Q: The target is a bacterial carboxymuconolactone decarboxylase-like domain-containing protein, and the binder is a minibinder.
Target sequence: MARVPYPTRDEYPAVYLAAYDRMLRERGETHFFLAFGNIPNLLDPLLSFTREMREGAVIEARLRELAIMTVALVTGASYEFNHHWNLALTAGVRREQLEQLADAETSDVFDERERAVVRYAREVTLSLKVSDETWSALRRHFSVRETMDVVIAVAWYNAVVRMLLPMEIEIEDWYKRG
Starting binder sequence, the first parent sequence: PPPYITPDEAEGMSPDELFRAMRRQMMHQFGVREDSDSDADLAMLANFAELFEEFLAKYGPAEVSRRFLFV

The predicted pose of the binder on its target:
Amino acid sequence: MARVPYPTRDEYPAVYLAAYDRMLRERGETHFFLAFGNIPNLLDPLLSFTREMREGAVIEARLRELAIMTVALVTGASYEFNHHWNLALTAGVRREQLEQLADAETSDVFDERERAVVRYAREVTLSLKVSDETWSALRRHFSVRETMDVVIAVAWYNAVVRMLLPMEIEIEDWYKRG
Amino acid sequence: PPPYITPDEAEGMSPDELFRAMRRQMMHQFGVREDSDSDADLAMLANFAELFEEFLAKYGPAEVSRRFLFV
Repeated sequence: MARVPYPTRDEYPAVYLAAYDRMLRERGETHFFLAFGNIPNLLDPLLSFTREMREGAVIEARLRELAIMTVALVTGASYEFNHHWNLALTAGVRREQLEQLADAETSDVFDERERAVVRYAREVTLSLKVSDETWSALRRHFSVRETMDVVIAVAWYNAVVRMLLPMEIEIEDWYKRG
Repeated sequence: PPPYITPDEAEGMSPDELFRAMRRQMMHQFGVREDSDSDADLAMLANFAELFEEFLAKYGPAEVSRRFLFV
């Protein structure tokens, strides 16, 4: 039971109806986006920002999804973890990697590039600072631009889970992961 | 941008129509250019095709689009 309502189209101020219609057209009726009907002035910028972060990224989508999945795992944000499961598989994350993600430092199903990303995402999520070793591992494998793509994805999805968890956003009844 | 395909819309599409429409969504959302020949992009499209066939068989067309929402 979410702690906020999911506003219907009729409950939107008229000036923001175009944003509501855009949300449905682009993202469907996910509870996360429906909850933004409570702050409808932010819906359009949110849709654009998250699209550009994904569409414009230089880092491989597989690595970005691993970072996102790590944030969801470490924070216990099952909504985010379940919704990104299929996206991660599409992006090239293997099922065995998702199943062993909690053990990424020791598991042999991850390579060094993947471990660097997962280690960064875990450290930032559990603390505000990352070790020199973690930062060096990223920079050894990734350009400044690729590193920034990881930095912003991890920061954003930390914000996402901090919205999902306190508002108690529930996964949609119809959702299934693969 | 390619629209989300609702369950009602998906029910009225052939499997090939639905696959092509959903593939374009995935390409747009992941920033895969139509003319890309990168190995990572091509692998992503193949991964999507495999998952699409699995979900189509398991859930049918009305529900398959709901399994790939971007949050």
All structures and binding effects discussed here are computational predictions; no experimental measurement was used.

Q: The first mutant carries L51→I, in the binder's helix 3. What does it do?

A: The change is predicted to be harmful, to a plain but not drastic degree. L51 packs on the target's L89 and T90, and I51 still touches both. Elsewhere, the binder's N47 loses a hydrogen bond to the backbone of T90, and V71 loses one to H84. Isoleucine is as greasy as leucine, so the likely problem is its branched shape. The parent sequence keeps L51.

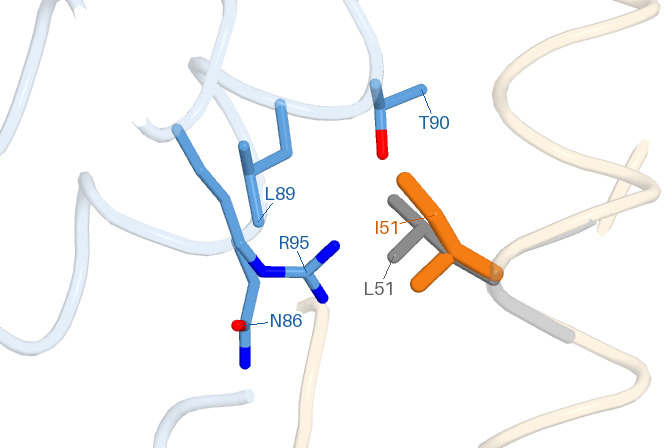
L51→I beside target residues N86, L89, T90 and R95, with the old side chain gray, the new one orange and the target blue. Throughout, dashed lines are the polar contacts of just the one model drawn; only those that persist from model to model count as bonds in the text.

Q: What about L51→A at the same position?

A: Predicted binding is much weaker. The model no longer settles on a reliable binding arrangement, so there are no new contacts to read. Alanine is probably too small to cover L89 and T90 as leucine does. L51 stays.

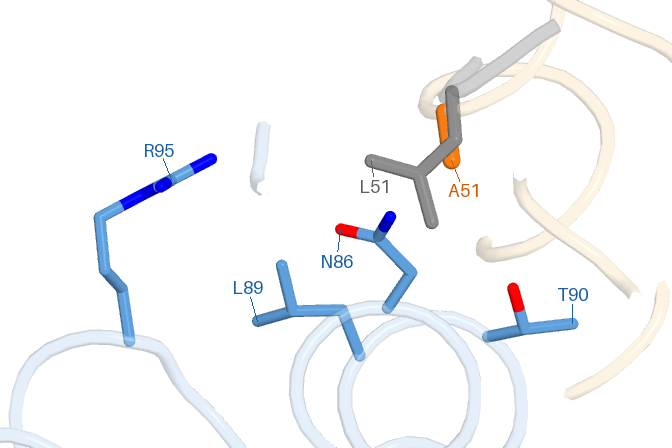
L51→A beside target residues N86, L89, T90 and R95.

Q: Next, V71→I, at the very end of the binder's C-terminal tail?

A: This one is predicted to be harmless, with essentially no change in binding. V71 packs on the target's T30, F32, Y79 and H83, and its backbone hydrogen-bonds to H84 and Y157. I71 keeps the packing and adds F33, but loses the backbone bond to H84. The gain and the loss may roughly cancel. With no improvement, V71 stays in the parent sequence.

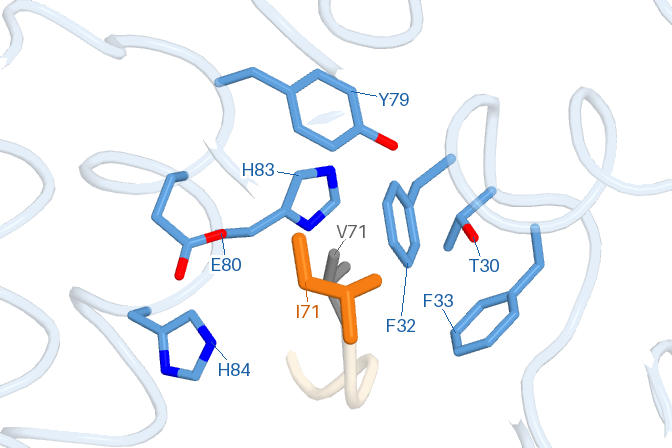
V71→I beside target residues T30, F32, F33, Y79, E80, H83 and H84.

Q: Then a double mutant in helix 3: N47→F with L51→E?

A: The predicted effect is strongly negative, and the binding pose is lost. In the parent sequence, N47's side chain hydrogen-bonds to the backbone of T90, which phenylalanine cannot do, while L51 packs on L89 and T90. A charged glutamate probably suits that greasy contact poorly. The two changes came together, so their shares of the damage are unknown. Neither is kept.

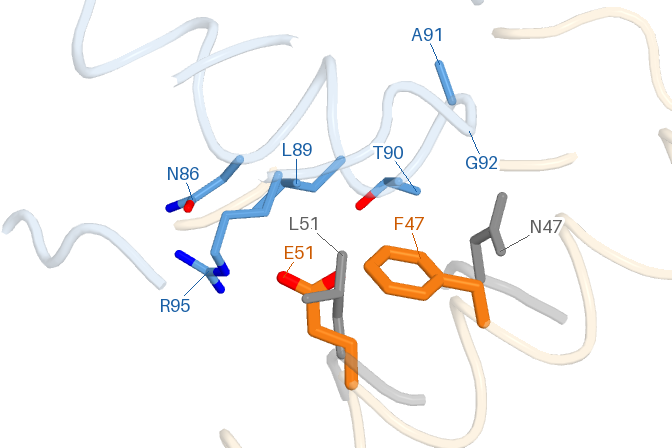
N47→F and L51→E beside target residues N86, L89, T90, A91, G92 and R95.

Q: Y59→K, late in helix 3, together with V71→H in the tail?

A: The modelled interface deteriorates badly. Y59 packs on the target's K176, but K59 holds no steady contact; two positive charges would be expected to repel. H71 gives up V71's packing, and its backbone bonds to R27 and R54 instead of H84 and Y157. The pair cannot be untangled, and the parent sequence is unchanged.

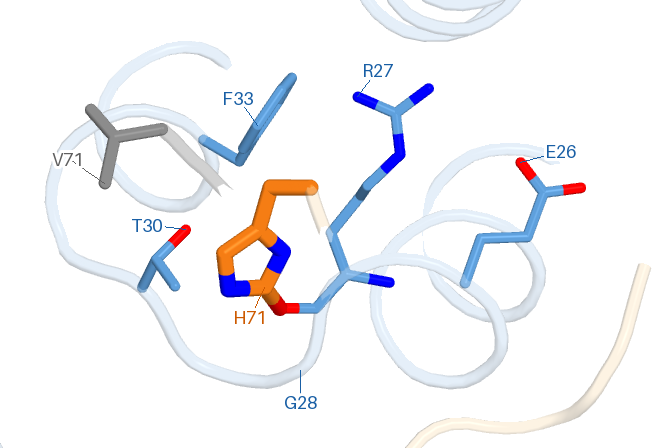
V71→H beside target residues E26, R27, G28, T30 and F33, with the old binder laid onto the new pose.

Q: R67→Q, in helix 4?

A: Predicted affinity is higher, by a clear margin. Q67 keeps every contact R67 made: its backbone bonds to N86, and its side chain bonds to the backbones of W174 and K176 and packs on K176. What goes is a positive charge beside the positively charged K176, and easing that repulsion may explain the gain. Q67 joins the parent sequence.

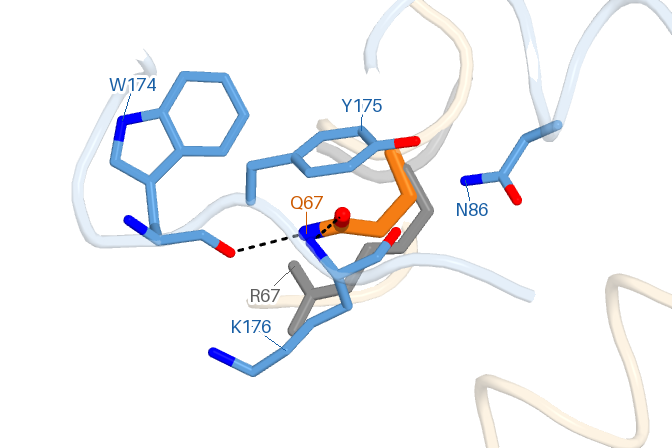
R67→Q beside target residues N86, W174, Y175 and K176.

Q: On that background, F30→M in helix 2 with L45→Q in helix 3?

A: The pair is predicted to be helpful, again clearly. F30 packs on A61, T90 and A91; M30 packs on L87, T90 and A91. Position 45 has no steady target contact before or after. The binder's L69 gains a backbone bond to H83, yet M26, M44 and F48 lose their packing on T90, so the contacts do not settle why the pair wins or which change matters. Both enter the parent sequence.

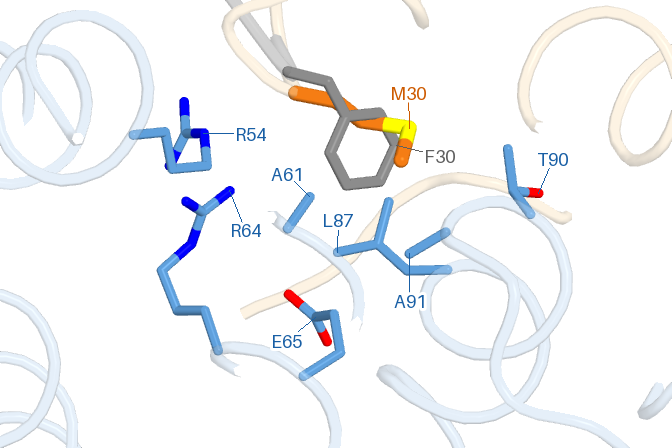
F30→M beside target residues R54, A61, R64, E65, L87, T90 and A91.

Q: Now P3→L, near the binder's N-terminus, with M30→F, which restores the original residue at 30?

A: Predicted binding is weaker. L3 packs on E26, where P3 had only a slight contact with R25. F30 covers more of the target, reaching A61 and E65 as well as L87, T90 and A91. Even so, L69 and F70 lose their backbone bonds to H83 and R27. More packing at one spot does not guarantee a better interface, and this pair alone cannot assign the blame. M30 and P3 remain.

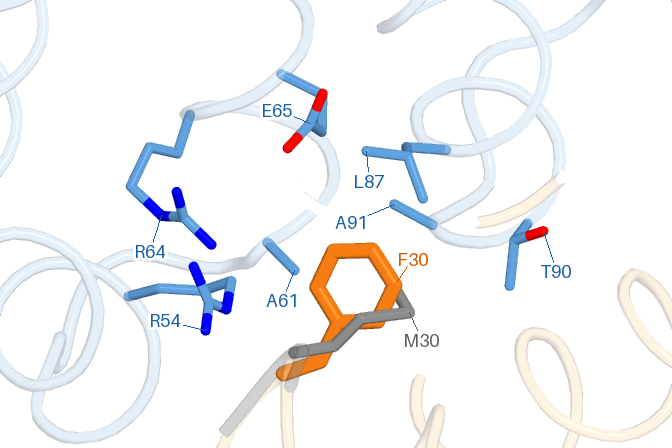
M30→F beside target residues R54, A61, R64, E65, L87, T90 and A91.

Q: R66→F in helix 4, plus F70→I in the tail?

A: This mutant is predicted to be very harmful. F66 still packs on W174, as R66 did. F70 packs on R27, R54, H84 and L87 and its backbone bonds to R27; I70 keeps only R54 and L87. Losing the aromatic ring beside R27 and H84 may matter, though R66→F could contribute. The parent sequence stands.

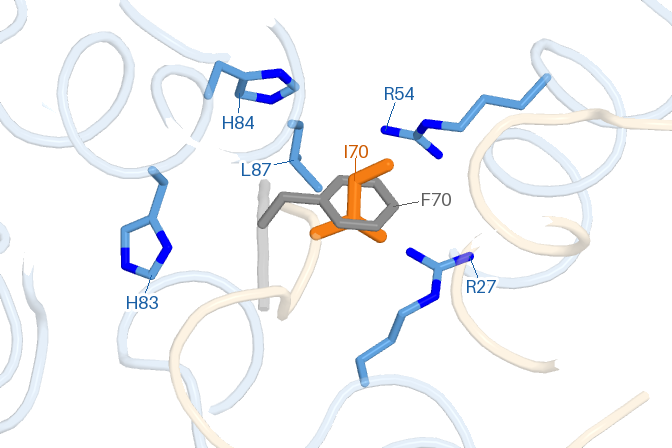
F70→I beside target residues R27, R54, H83, H84 and L87.

Q: F70→P, on its own?

A: The predicted effect is strongly negative, and here a single change is responsible. P70 still packs on R27 and R54 but loses H84, L87 and the backbone bond to R27. Proline lacks the aromatic ring and, within a chain, has no backbone NH to offer. Q29 also loses its bonds to E26 and R54. F70 stays.

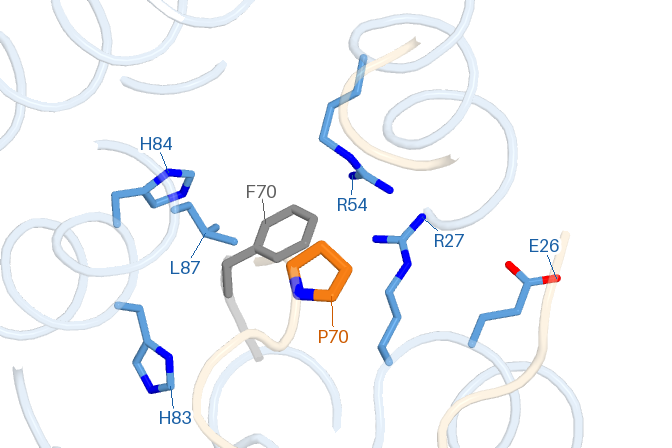
F70→P beside target residues E26, R27, R54, H83, H84 and L87.

Q: And P3→L without any change at 30?

A: Predicted affinity is lower, so P3→L is harmful by itself. L3 packs on R25, more firmly than P3 does, but the tail again loses the backbone bonds from L69 to H83 and from F70 to R27. Leucine's greater flexibility may be part of the cost, though the contacts do not show how position 3 affects the tail. P3 is retained.

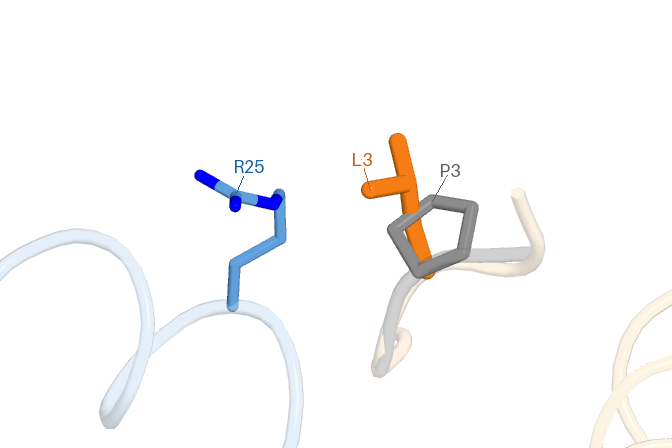
P3→L beside target residue R25.

Q: G31→H, in the loop after helix 2, with F48→E in helix 3?

A: The modelled interface deteriorates severely, with no dependable pose. G31 lies close to R54 and E55 with only marginal contact, and F48 just grazes T90. Histidine's bulk may not fit where glycine has no side chain, but F48→E could be equally to blame. Neither change is carried forward.

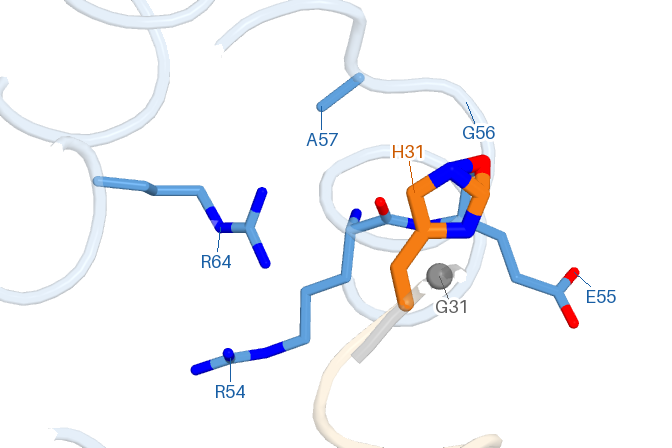
G31→H beside target residues R54, E55, G56, A57 and R64.

Q: M30→Q and M44→Q, in helices 2 and 3?

A: Predicted binding is far weaker, despite new hydrogen bonds. Q30 bonds to T90 and to the backbone of L87, Q44 bonds to the backbone of A91, and both still pack on A91. The methionines pack on L87, T90 and A91, a largely nonpolar patch where polar side chains are probably a poor trade. The pair does not show which loss is greater. Both methionines stay.

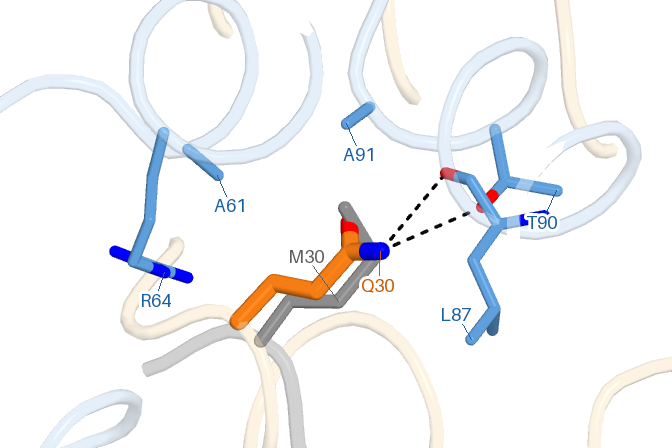
M30→Q beside target residues A61, R64, L87, T90 and A91.

Q: L69→M with F70→L, neighbours in the tail?

A: The mutant is predicted to be much worse. M69 keeps its packing on G28, T30 and W174 but loses the backbone bond to H83. L70 keeps R54 and L87 but loses R27 and H84, just as isoleucine did there. A greasy side chain without a ring again seems a weak substitute, though L69→M may share the blame. The parent sequence holds.

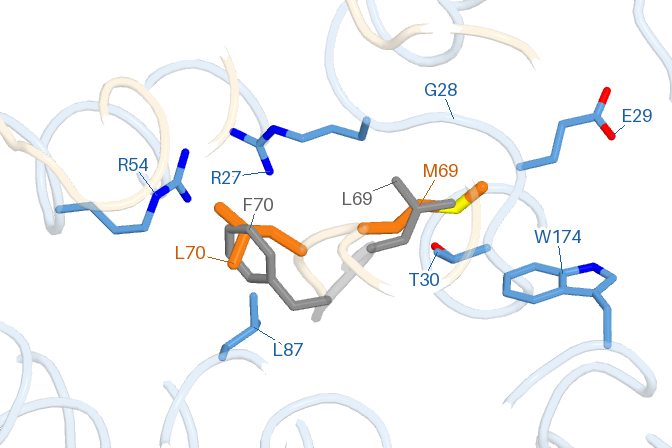
L69→M and F70→L beside target residues R27, G28, E29, T30, R54, L87 and W174.

Q: G31→W, alone?

A: It is predicted to be very harmful, and the pose is lost. With no second change involved, tryptophan at 31 is itself the problem, most likely because so large a side chain crowds the space near R54 and E55. G31 stays.

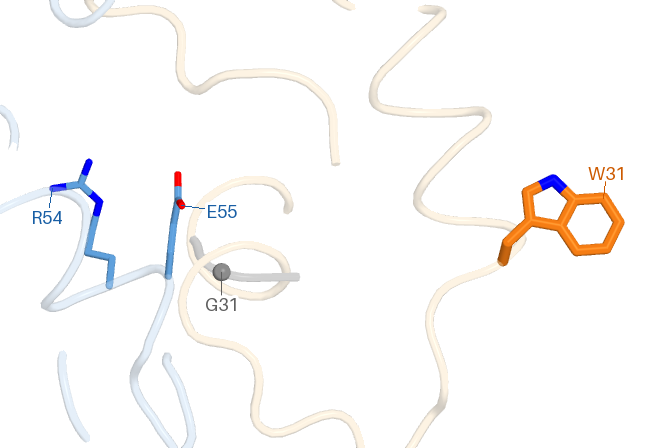
G31→W beside target residues R54 and E55, with the mutant laid onto the earlier design's pose.

Q: M30→L in helix 2 with E63→L in helix 4?

A: Predicted affinity falls sharply, and again no trustworthy pose emerges. M30 packs on L87, T90 and A91, while E63 only brushes W174. Leucine is also nonpolar, so polarity cannot explain a problem at 30, and the contacts do not say which change does the harm. Neither is adopted.

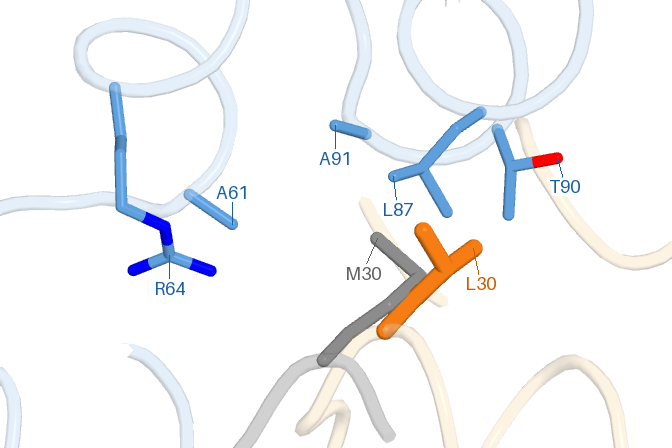
M30→L beside target residues A61, R64, L87, T90 and A91, with the mutant laid onto the earlier design's pose.

Q: Which sequence is the overall best?

A: The parent sequence carrying R67→Q, F30→M and L45→Q, with a large predicted improvement over the start.
Final binder sequence: PPPYITPDEAEGMSPDELFRAMRRQMMHQMGVREDSDSDADLAMQANFAELFEEFLAKYGPAEVSRQFLFV

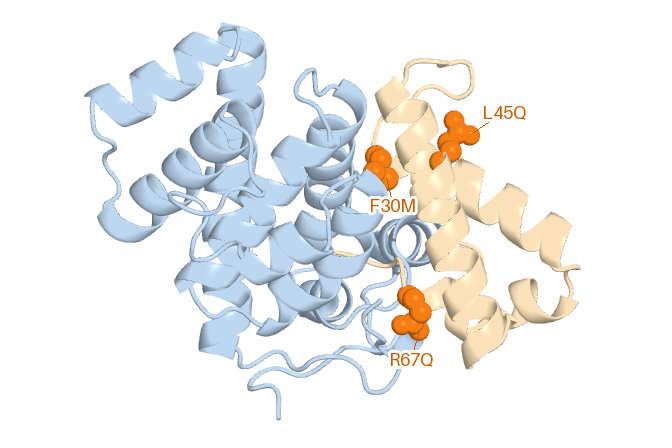
The whole final complex, with the target pale blue, the binder pale orange and the side chains that differ from the start shown as orange spheres.

Q: So what does this target want from a binder?

A: The predictions favor a nonpolar core facing the target's L87, L89, T90 and A91. Leucine is best of those tried at 51: isoleucine is worse and alanine much worse. Methionine serves at 30 and 44, and glutamines there fail as a pair. N47 adds a side-chain bond to the backbone of T90, and E54 a salt bridge to R95, though E54 was never tested.

In the tail, position 70 favors phenylalanine, which reaches R27, R54, H84 and L87. Proline fails alone; isoleucine and leucine fail only in company. Position 71 accepts valine or isoleucine, while histidine fails alongside Y59→K.

Near K176, a neutral side chain that can hydrogen-bond, such as Q67, is favored over a positive one. Keep P3 rather than leucine, and keep G31 small: tryptophan there is ruinous by itself. Above all, avoid polar or charged replacements in the nonpolar core, and do not judge a change by its added contacts alone.